Supplementary Note: Mutational analysis of a two-helix minibinder against an anti-anti-sigma factor

The surface covered by the binder joins the edge of a β-sheet, largely nonpolar but dotted with charge, to a neighbouring helix and the acidic loops beside it. It belongs to an anti-anti-sigma factor from Gammaproteobacteria, a class of protein that helps to control bacterial transcription. The complexes and the binding effects described here were all computed from structure predictions; none was measured, and whether any of these designs binds is unknown.

Target sequence: MPSGHILFAVHNGTYVLKFTGEIRAPMCATLDNFLDKMFNDNQIAAILIDLTETEYIDSTALGLIAKTSVFLQMHNHRKPIILSTNPDISRILESMGFDQVFIILDCECHEECLNELPEIEPSEHEMMEKVIAAHRVLMGLSEQNQATFKSLVEALELEQQAQGEDKI

Starting binder sequence: NSDDDEEELRRLVRLFRSLMRLLARVKREAAAGGSSDDIEYAIEVLTTYLEIVAEQIESVIERRRRQ

This is the structural model for those sequences.
Amino acid sequence: MPSGHILFAVHNGTYVLKFTGEIRAPMCATLDNFLDKMFNDNQIAAILIDLTETEYIDSTALGLIAKTSVFLQMHNHRKPIILSTNPDISRILESMGFDQVFIILDCECHEECLNELPEIEPSEHEMMEKVIAAHRVLMGLSEQNQATFKSLVEALELEQQAQGEDKI
Amino acid sequence: NSDDDEEELRRLVRLFRSLMRLLARVKREAAAGGSSDDIEYAIEVLTTYLEIVAEQIESVIERRRRQ
């Protein structure tokens, strides 16, 4: 009984569409309606399609996704980005010519990282440390990234210090 | 429940690390082959997605702390 989900986020004119599980035709009416709304947004600058947790996607859904490439090309001469990890999905995308009209990026997080690895239960403190370290790397990439992530890193560091200092 | 929040946090951190590795690879390819407008565009879009995921991570951490 695994079901599929389609999630979205919008940030600074970037639309992210995330597809998880099995994406089948009954979901396509909802997707098509959302795409119509998205295509009326004159502020749109980029589209990213995250297939990294997609197990199956049918041709109807792929046809709707293909509409994003037509739209963005006409709107600002850009290609949408697809993130993929599953070689079967990547092979389907290439066979349908998606590599001609999308920027397809292969994410390195393979299924072995997802299978049966809850043995390690990192504390909330360890997860915050990893997030802080990653954000400091991002801040070093550009001045705009520095401004974007600085307040988050400072907030996480303050919370981390409060947890450590006031414990017995 | 707190088990669901912990599992969500682990998945978000894993996604964040995958995106960080991907971003690093894209920047290395830019340096090796020369930067292009499409590569700079991809870097900016990936950075935006990392910001979204980081905010989701922060939200989960804050939610668990208040419980």

The 67-residue binder folds as two helices. In the starting model, binder helix 1 laid L9, V13, F16 and M20 along the target helix that contains M127, A134, V137 and L138, while L22 reached L105. Binder helix 2 covered the strands: Y41 sat among A46, R78, I81 and I103, V45 met L48 and I81, and Y49 lay over V16, L48 and L83 with a hydrogen bond to D50. D37 formed a salt bridge with R78. Each mutant below was compared with the baseline, the best design up to that point.

1. Once L15K was introduced, the binder was predicted to become neither a tighter nor a weaker binder. L15, on helix 1, had only grazed target D50. K15 formed salt bridges with D50 and E53 and a hydrogen bond to T52. A positive charge suits this acidic spot, but exposed salt bridges often add little net binding energy, which may be why the new contacts brought no predicted gain. The baseline was unchanged.

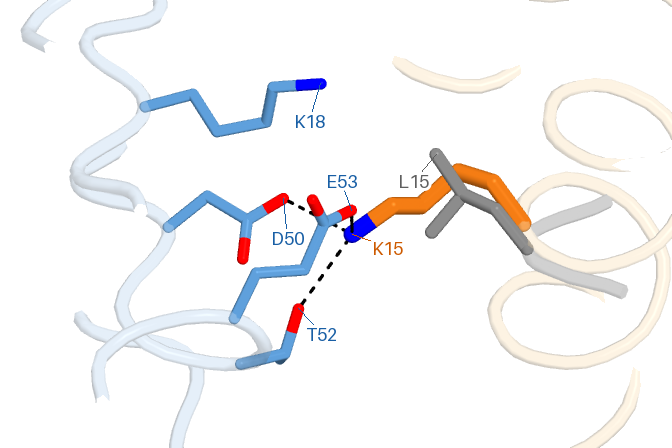
L15K in orange over the original side chain in gray, with target residues K18, D50, T52 and E53 in blue. Only one of the repeated predictions is pictured each time, with dashes for its possible hydrogen bonds; the description keeps to bonds found in a majority of the models.

2. A42D + E51Q + E58L + I61L, all on helix 2, was likely a setback by prediction. D42 lay against target I81, where A42 had made only light contact. Neighbouring Y41 lost I81, I103 and its hydrogen bond to the K79 backbone. Q51 kept E51's contacts with H11 and F149, L58 held L152 more loosely than E58 had, and residue 61 mattered little in either form. An acid beside isoleucine is a poor match and may have contributed, but the four mutations were not separated. The baseline stayed as it was.

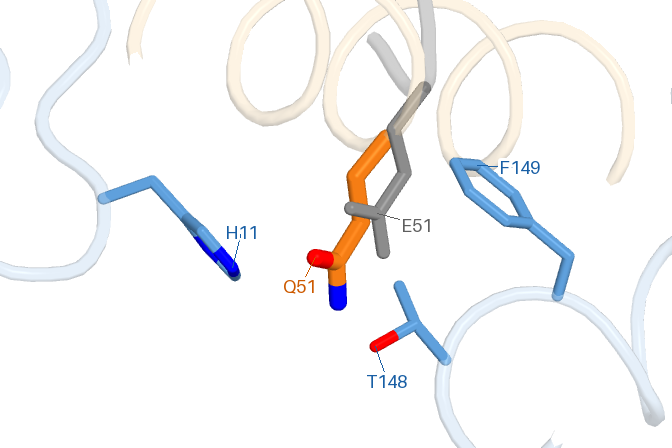
E51Q, with target residues H11, T148 and F149.

3. Incorporating L15F + R25H + L46S + E51K was predicted to reduce affinity by a large margin. In the baseline, helix 1 supplied L15, close to D50, and R25, hydrogen-bonded to the D106 backbone; helix 2 supplied L46, against L105, and E51, which bonded to H11 and touched F149. The mutant complex could not be modelled reliably, so its new contacts are unknown. L46S did replace a nonpolar side chain with a small polar one beside L105, a plausible but unproven contributor. None of the four was kept.

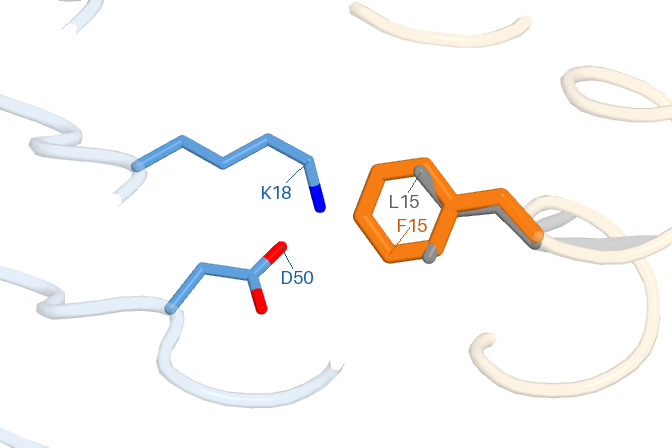
L15F, laid onto the earlier design's pose, with target residues K18 and D50.

4. The binder with S18I + K27Y + Y41D + A54S was predicted to underperform the baseline badly. S18 and K27, on helix 1, had sat near C107 and C109 and against L141, respectively. On helix 2, A54 had touched H135, and Y41 had filled the space among A46, R78, I81 and I103 while bonding to the K79 backbone. Again no dependable arrangement was predicted. A small acid cannot replace the nonpolar contact of a tyrosine ring, so Y41D is a reasonable suspect, though the group hides its individual effect. The baseline was retained.

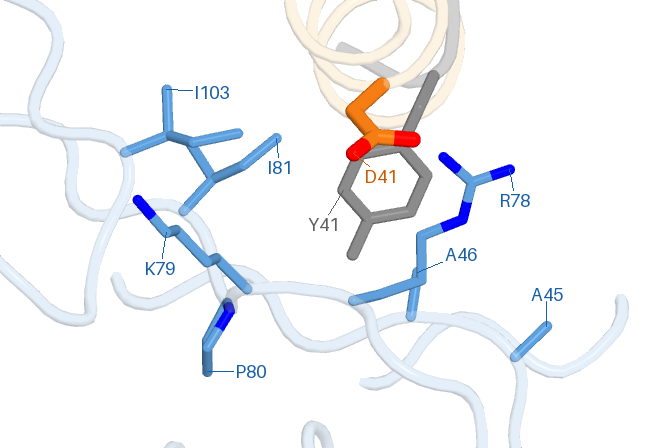
Y41D, laid onto the earlier design's pose, with target residues A45, A46, R78, K79, P80, I81 and I103.

5. Once A42I was introduced, the binder was predicted to become a tighter binder. A42, on helix 2 beside Y41, had only brushed I81; I42 settled against I103. The larger nonpolar side chain probably covered more of this greasy strand surface. As the only mutation, it accounts for the predicted gain, and A42I was carried into the new baseline.

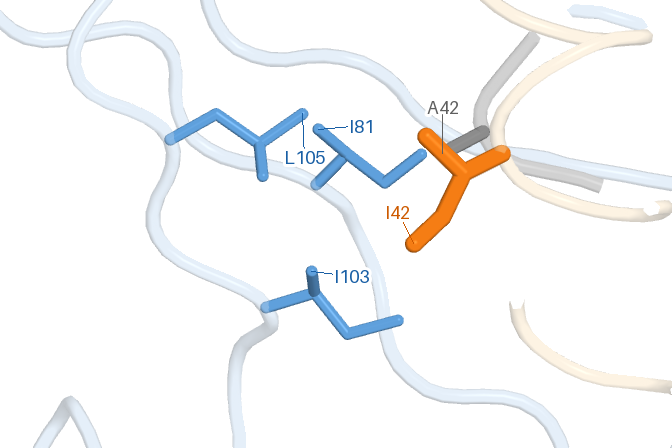
A42I, with target residues I81, I103 and L105.

6. L15E + A54V + I57F + R65I was likely a setback by prediction. On helix 1, E15 paired with K18 but lay near E53, which carries the same charge. On helix 2, V54 lost F149, F57 kept V131 and added H135, and I65 gave up R65's salt bridge with E159. The binder also settled differently, and D37 and D38 both lost their salt bridges with R78. Lost charge pairing may explain part of the decline, but no single mutation can be blamed. The baseline still carried only A42I.

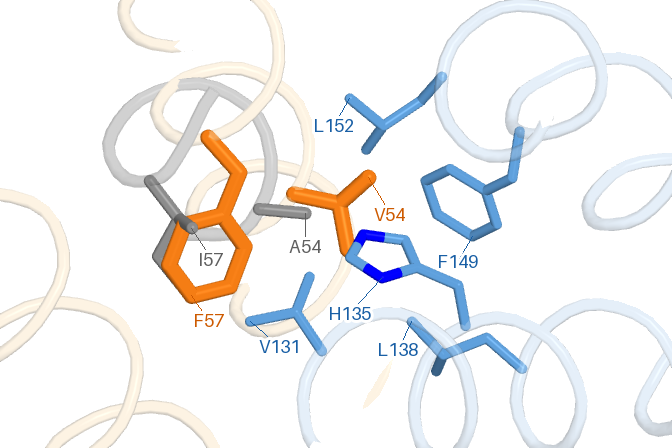
A54V and I57F, with target residues V131, H135, L138, F149 and L152.

7. Incorporating R11H + V13I + L23E + R25M, all on helix 1, was predicted to reduce affinity severely. R11's salt bridge with E53 shrank to a light touch by H11. I13 and E23 lost the slight contacts that V13 had made with M127 and V131 and L23 with L138, and M25 could not keep R25's hydrogen bond to the D106 backbone. The whole binder moved. Loss of two polar anchors is a likely factor, though the mutations were not tested apart. All four were dropped.

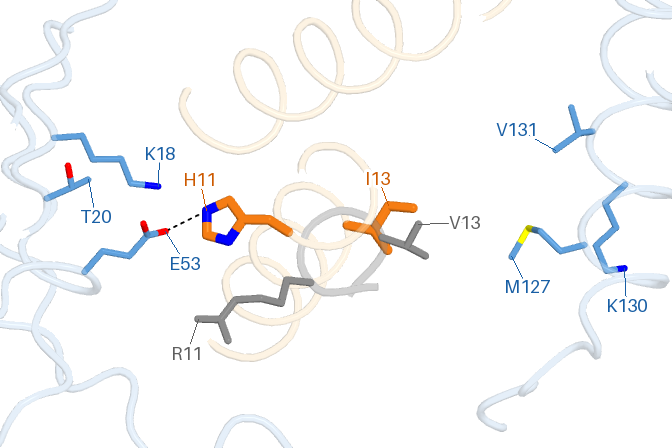
V13I and R11H, with target residues K18, T20, E53, M127, K130 and V131.

8. The binder with L23W + Y41Q + V45Q + R64N was predicted to underperform the baseline by a wide margin. L23, on helix 1, had touched L138 only lightly. On helix 2, Y41 had covered A46, R78, I81 and I103, V45 had met L48 and I81, and R64 had paired with E124. No reliable placement was obtained for the mutant. Two glutamines facing a nonpolar strand surface probably cost contact, although the shares of L23W and R64N remain unknown. The baseline did not change.

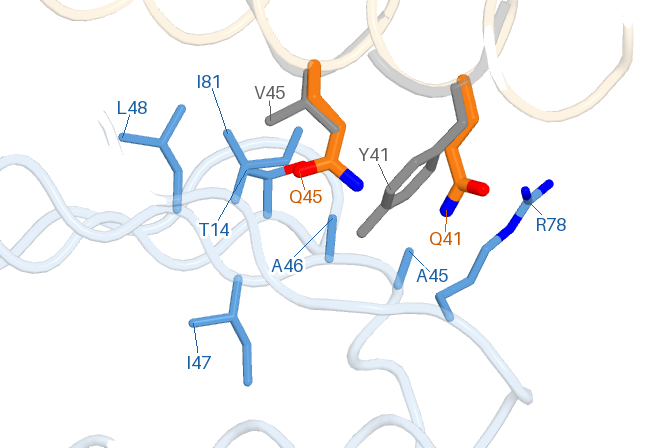
Y41Q and V45Q, laid onto the earlier design's pose, with target residues T14, A45, A46, I47, L48, R78 and I81.

9. Once L19Q was introduced, the binder was predicted to become a weaker binder. L19, on helix 1, had lightly touched L83 and C107; Q19 kept only a faint contact with L83. R11 also lost its salt bridge with E53, while I52 gained V16. A polar side chain is less at home beside L83, a modest explanation that fits this single mutation. L19 was kept.

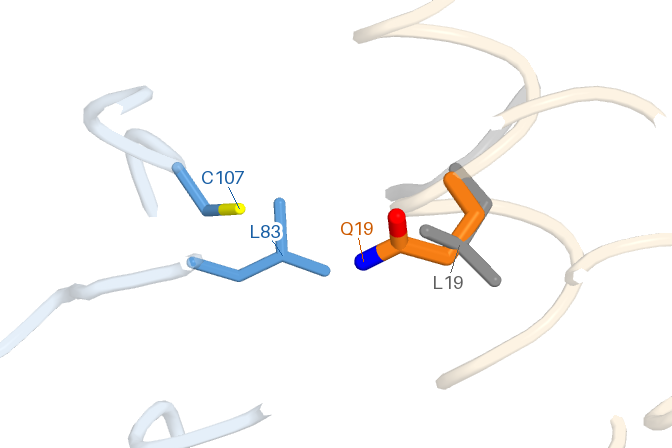
L19Q, with target residues L83 and C107.

10. L15K + V26Y + D38E + T48N was likely an improvement by prediction. On helix 1, K15 again bridged D50 and E53 and bonded to T52, and Y26 reached L105, where V26 had touched nothing lastingly. On helix 2, E38 exchanged D38's salt bridge with R78 for contact with I103, while N48 kept T48's contacts with H11 and T14 and added hydrogen bonds to N12 and T14. The binder shifted, bringing L9 onto A134 and L138 but costing R25's bond to the D106 backbone. Added polar and aromatic contacts may explain the gain; the credit cannot be divided. All four joined A42I in the baseline.

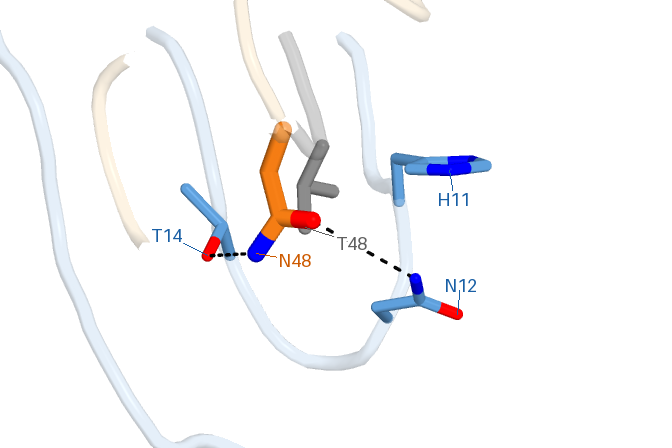
T48N, with target residues H11, N12 and T14.

11. Incorporating R14L was not predicted to alter affinity. R14, on helix 1, had formed a salt bridge with E111; L14 instead lay against C109, H110 and L114. The charge pair was apparently exchanged for nonpolar contact of similar value. R14 stayed in the baseline.

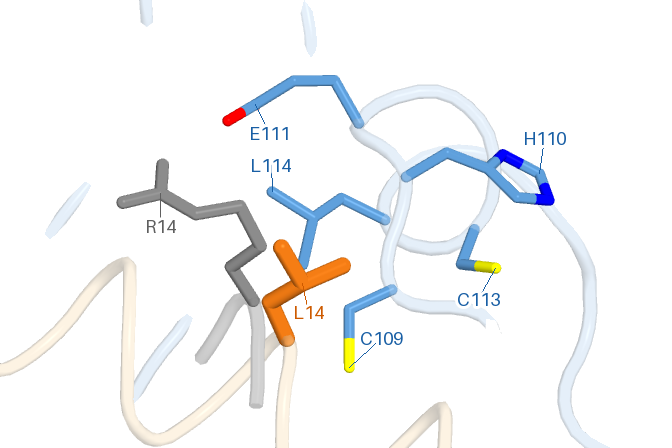
R14L, with target residues C109, H110, E111, C113 and L114.

12. The binder with L19I + Y49W + L50F + E55Q was predicted to underperform the baseline greatly. On helix 1, I19 lost L19's light contacts with L83 and C107. On helix 2, W49 kept the hydrogen bond to D50 but left L83, F50 gained H135 and F149, and Q55 lost E55's salt bridge with K130. The binder shifted, and L9 left A134 and V137. Removing the charge opposite K130 may have hurt, but the contacts do not single out a cause. The baseline stood.

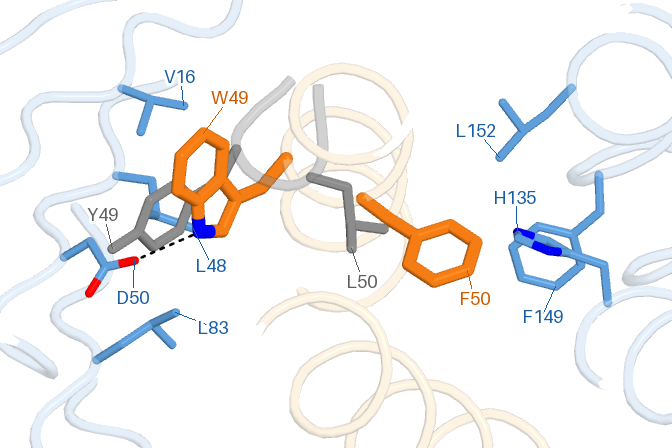
Y49W and L50F, with target residues V16, L48, D50, L83, H135, F149 and L152.

13. Once I57Y was introduced, the binder was predicted to become neither a tighter nor a weaker binder. I57, on helix 2, had rested on K130. Y57 bonded to H125 and lay against M128 and I132. The binder moved, E6 lost L141, and L9 lost A134 and V137, while E58 gained a salt bridge with R136. New contacts probably offset the lost ones. I57 was retained.

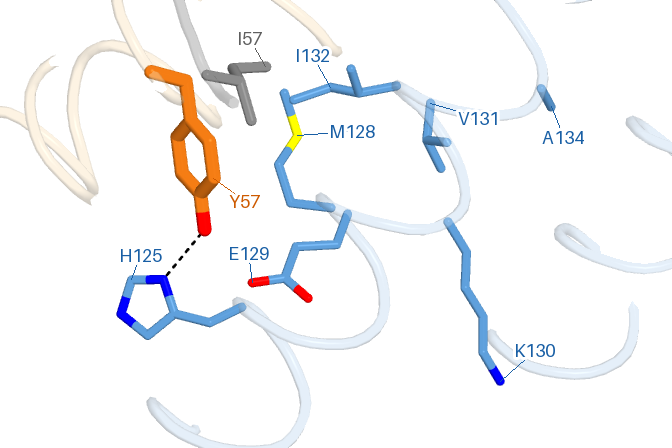
I57Y, with target residues H125, M128, E129, K130, V131, I132 and A134.

14. E58D was likely a setback by prediction. E58, on helix 2, had both touched K130 and formed a salt bridge with it; D58 met L152 instead. The same E6 and L9 contacts disappeared as in the I57Y mutant, so those losses alone need not be costly. Aspartate is shorter than glutamate, which may be why the link to K130 was lost. E58 was kept.

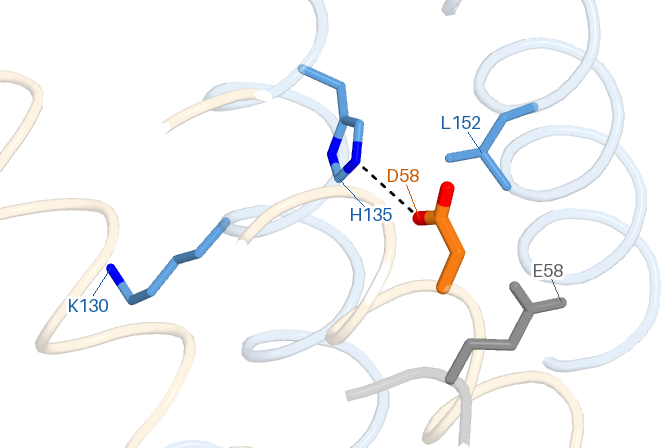
E58D, with target residues K130, H135 and L152.

15. Incorporating L46V was not predicted to alter affinity. L46, on helix 2, had only skimmed L48 and L83 in this baseline, and V46 had no lasting contact. Elsewhere, R10 gained a salt bridge with E111 while A54 lost M127. With so little contact at stake, a slightly smaller nonpolar side chain plausibly changed little. L46 remained.

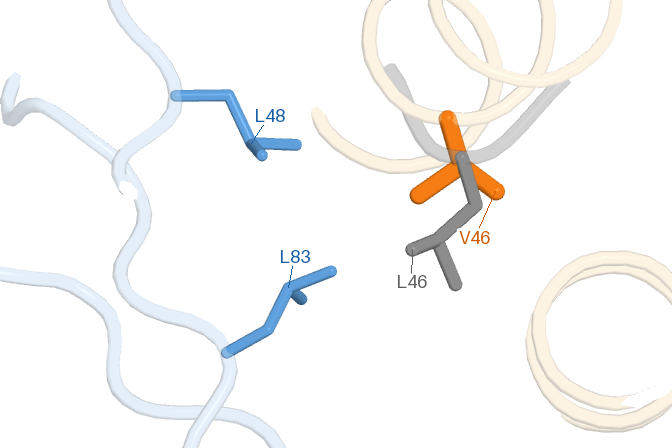
L46V, with target residues L48 and L83.

16. The binder with E6K + F16M + S18D + L19Y, all on helix 1, was predicted to underperform the baseline by a large margin. K6 lost L141, M16 exchanged F16's contacts with M127, M128 and V131 for H135, and D18 lost C109. Y19 gained hydrogen bonds to D50 and T52 and lay against L83 and C107, yet the whole still fell. L9 also left A134, V137 and L138. Reduced nonpolar cover on the target helix is a plausible cause, not an isolated one. The baseline was unchanged.

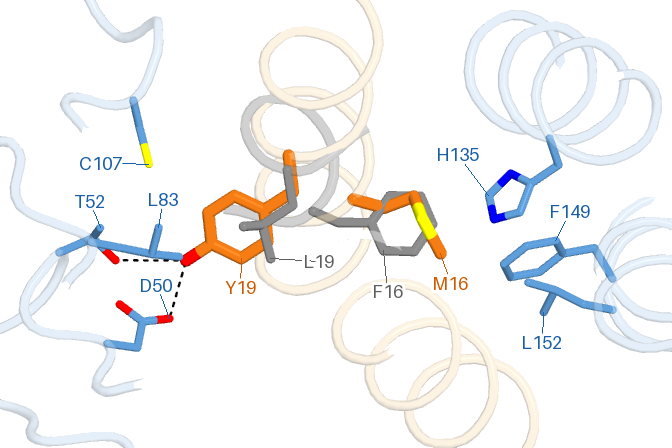
F16M and L19Y, with target residues D50, T52, L83, C107, H135, F149 and L152.

The best design overall was therefore the starting binder with L15K + V26Y + D38E + A42I + T48N, predicted to bind far better than the start.

Final binder sequence: NSDDDEEELRRLVRKFRSLMRLLARYKREAAAGGSSDEIEYIIEVLTNYLEIVAEQIESVIERRRRQ

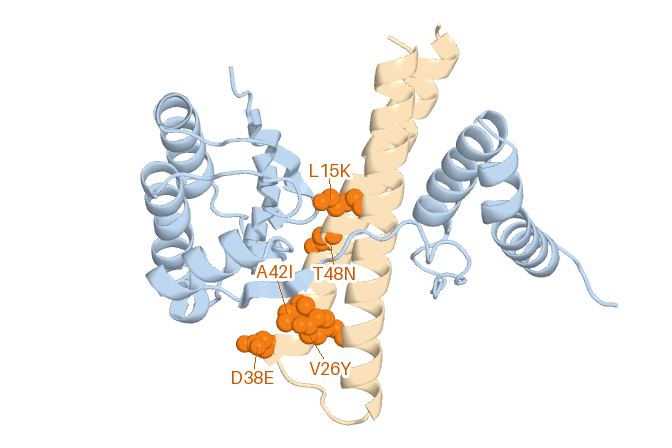
The whole final complex, with the target in pale blue, the binder in pale orange and the side chains that differ from the start as orange spheres.

For this target, the predictions favored a nonpolar helix 2 face against the strands. Isoleucine at 42 has the clearest support, because it was tested alone. Y41 and V45 appear to carry much of this contact, and polar replacements there occurred only in mutants that fell, always alongside other mutations. Y49 combines an aromatic ring with a hydrogen bond to D50; tryptophan was tried there only within a failing group. Asparagine at 48 and tyrosine at 26 came with a gain, but their separate worth is unknown.

On helix 1, nonpolar side chains at 9 and 16 cover the target helix, and leucine at 19 is best left alone: glutamine weakened predicted binding by itself, and isoleucine and tyrosine appeared only in failing groups. Charge should match its surroundings. Lysine at 15 suits D50 and E53, though alone it gave no gain, and glutamate at 58 is favored over the shorter aspartate opposite K130. Some positions are more forgiving: leucine at 14, tyrosine at 57 and valine at 46 each left predicted affinity about the same. What the predictions advise against is polar or acidic side chains facing the nonpolar strands, and shortening a side chain that holds a salt bridge.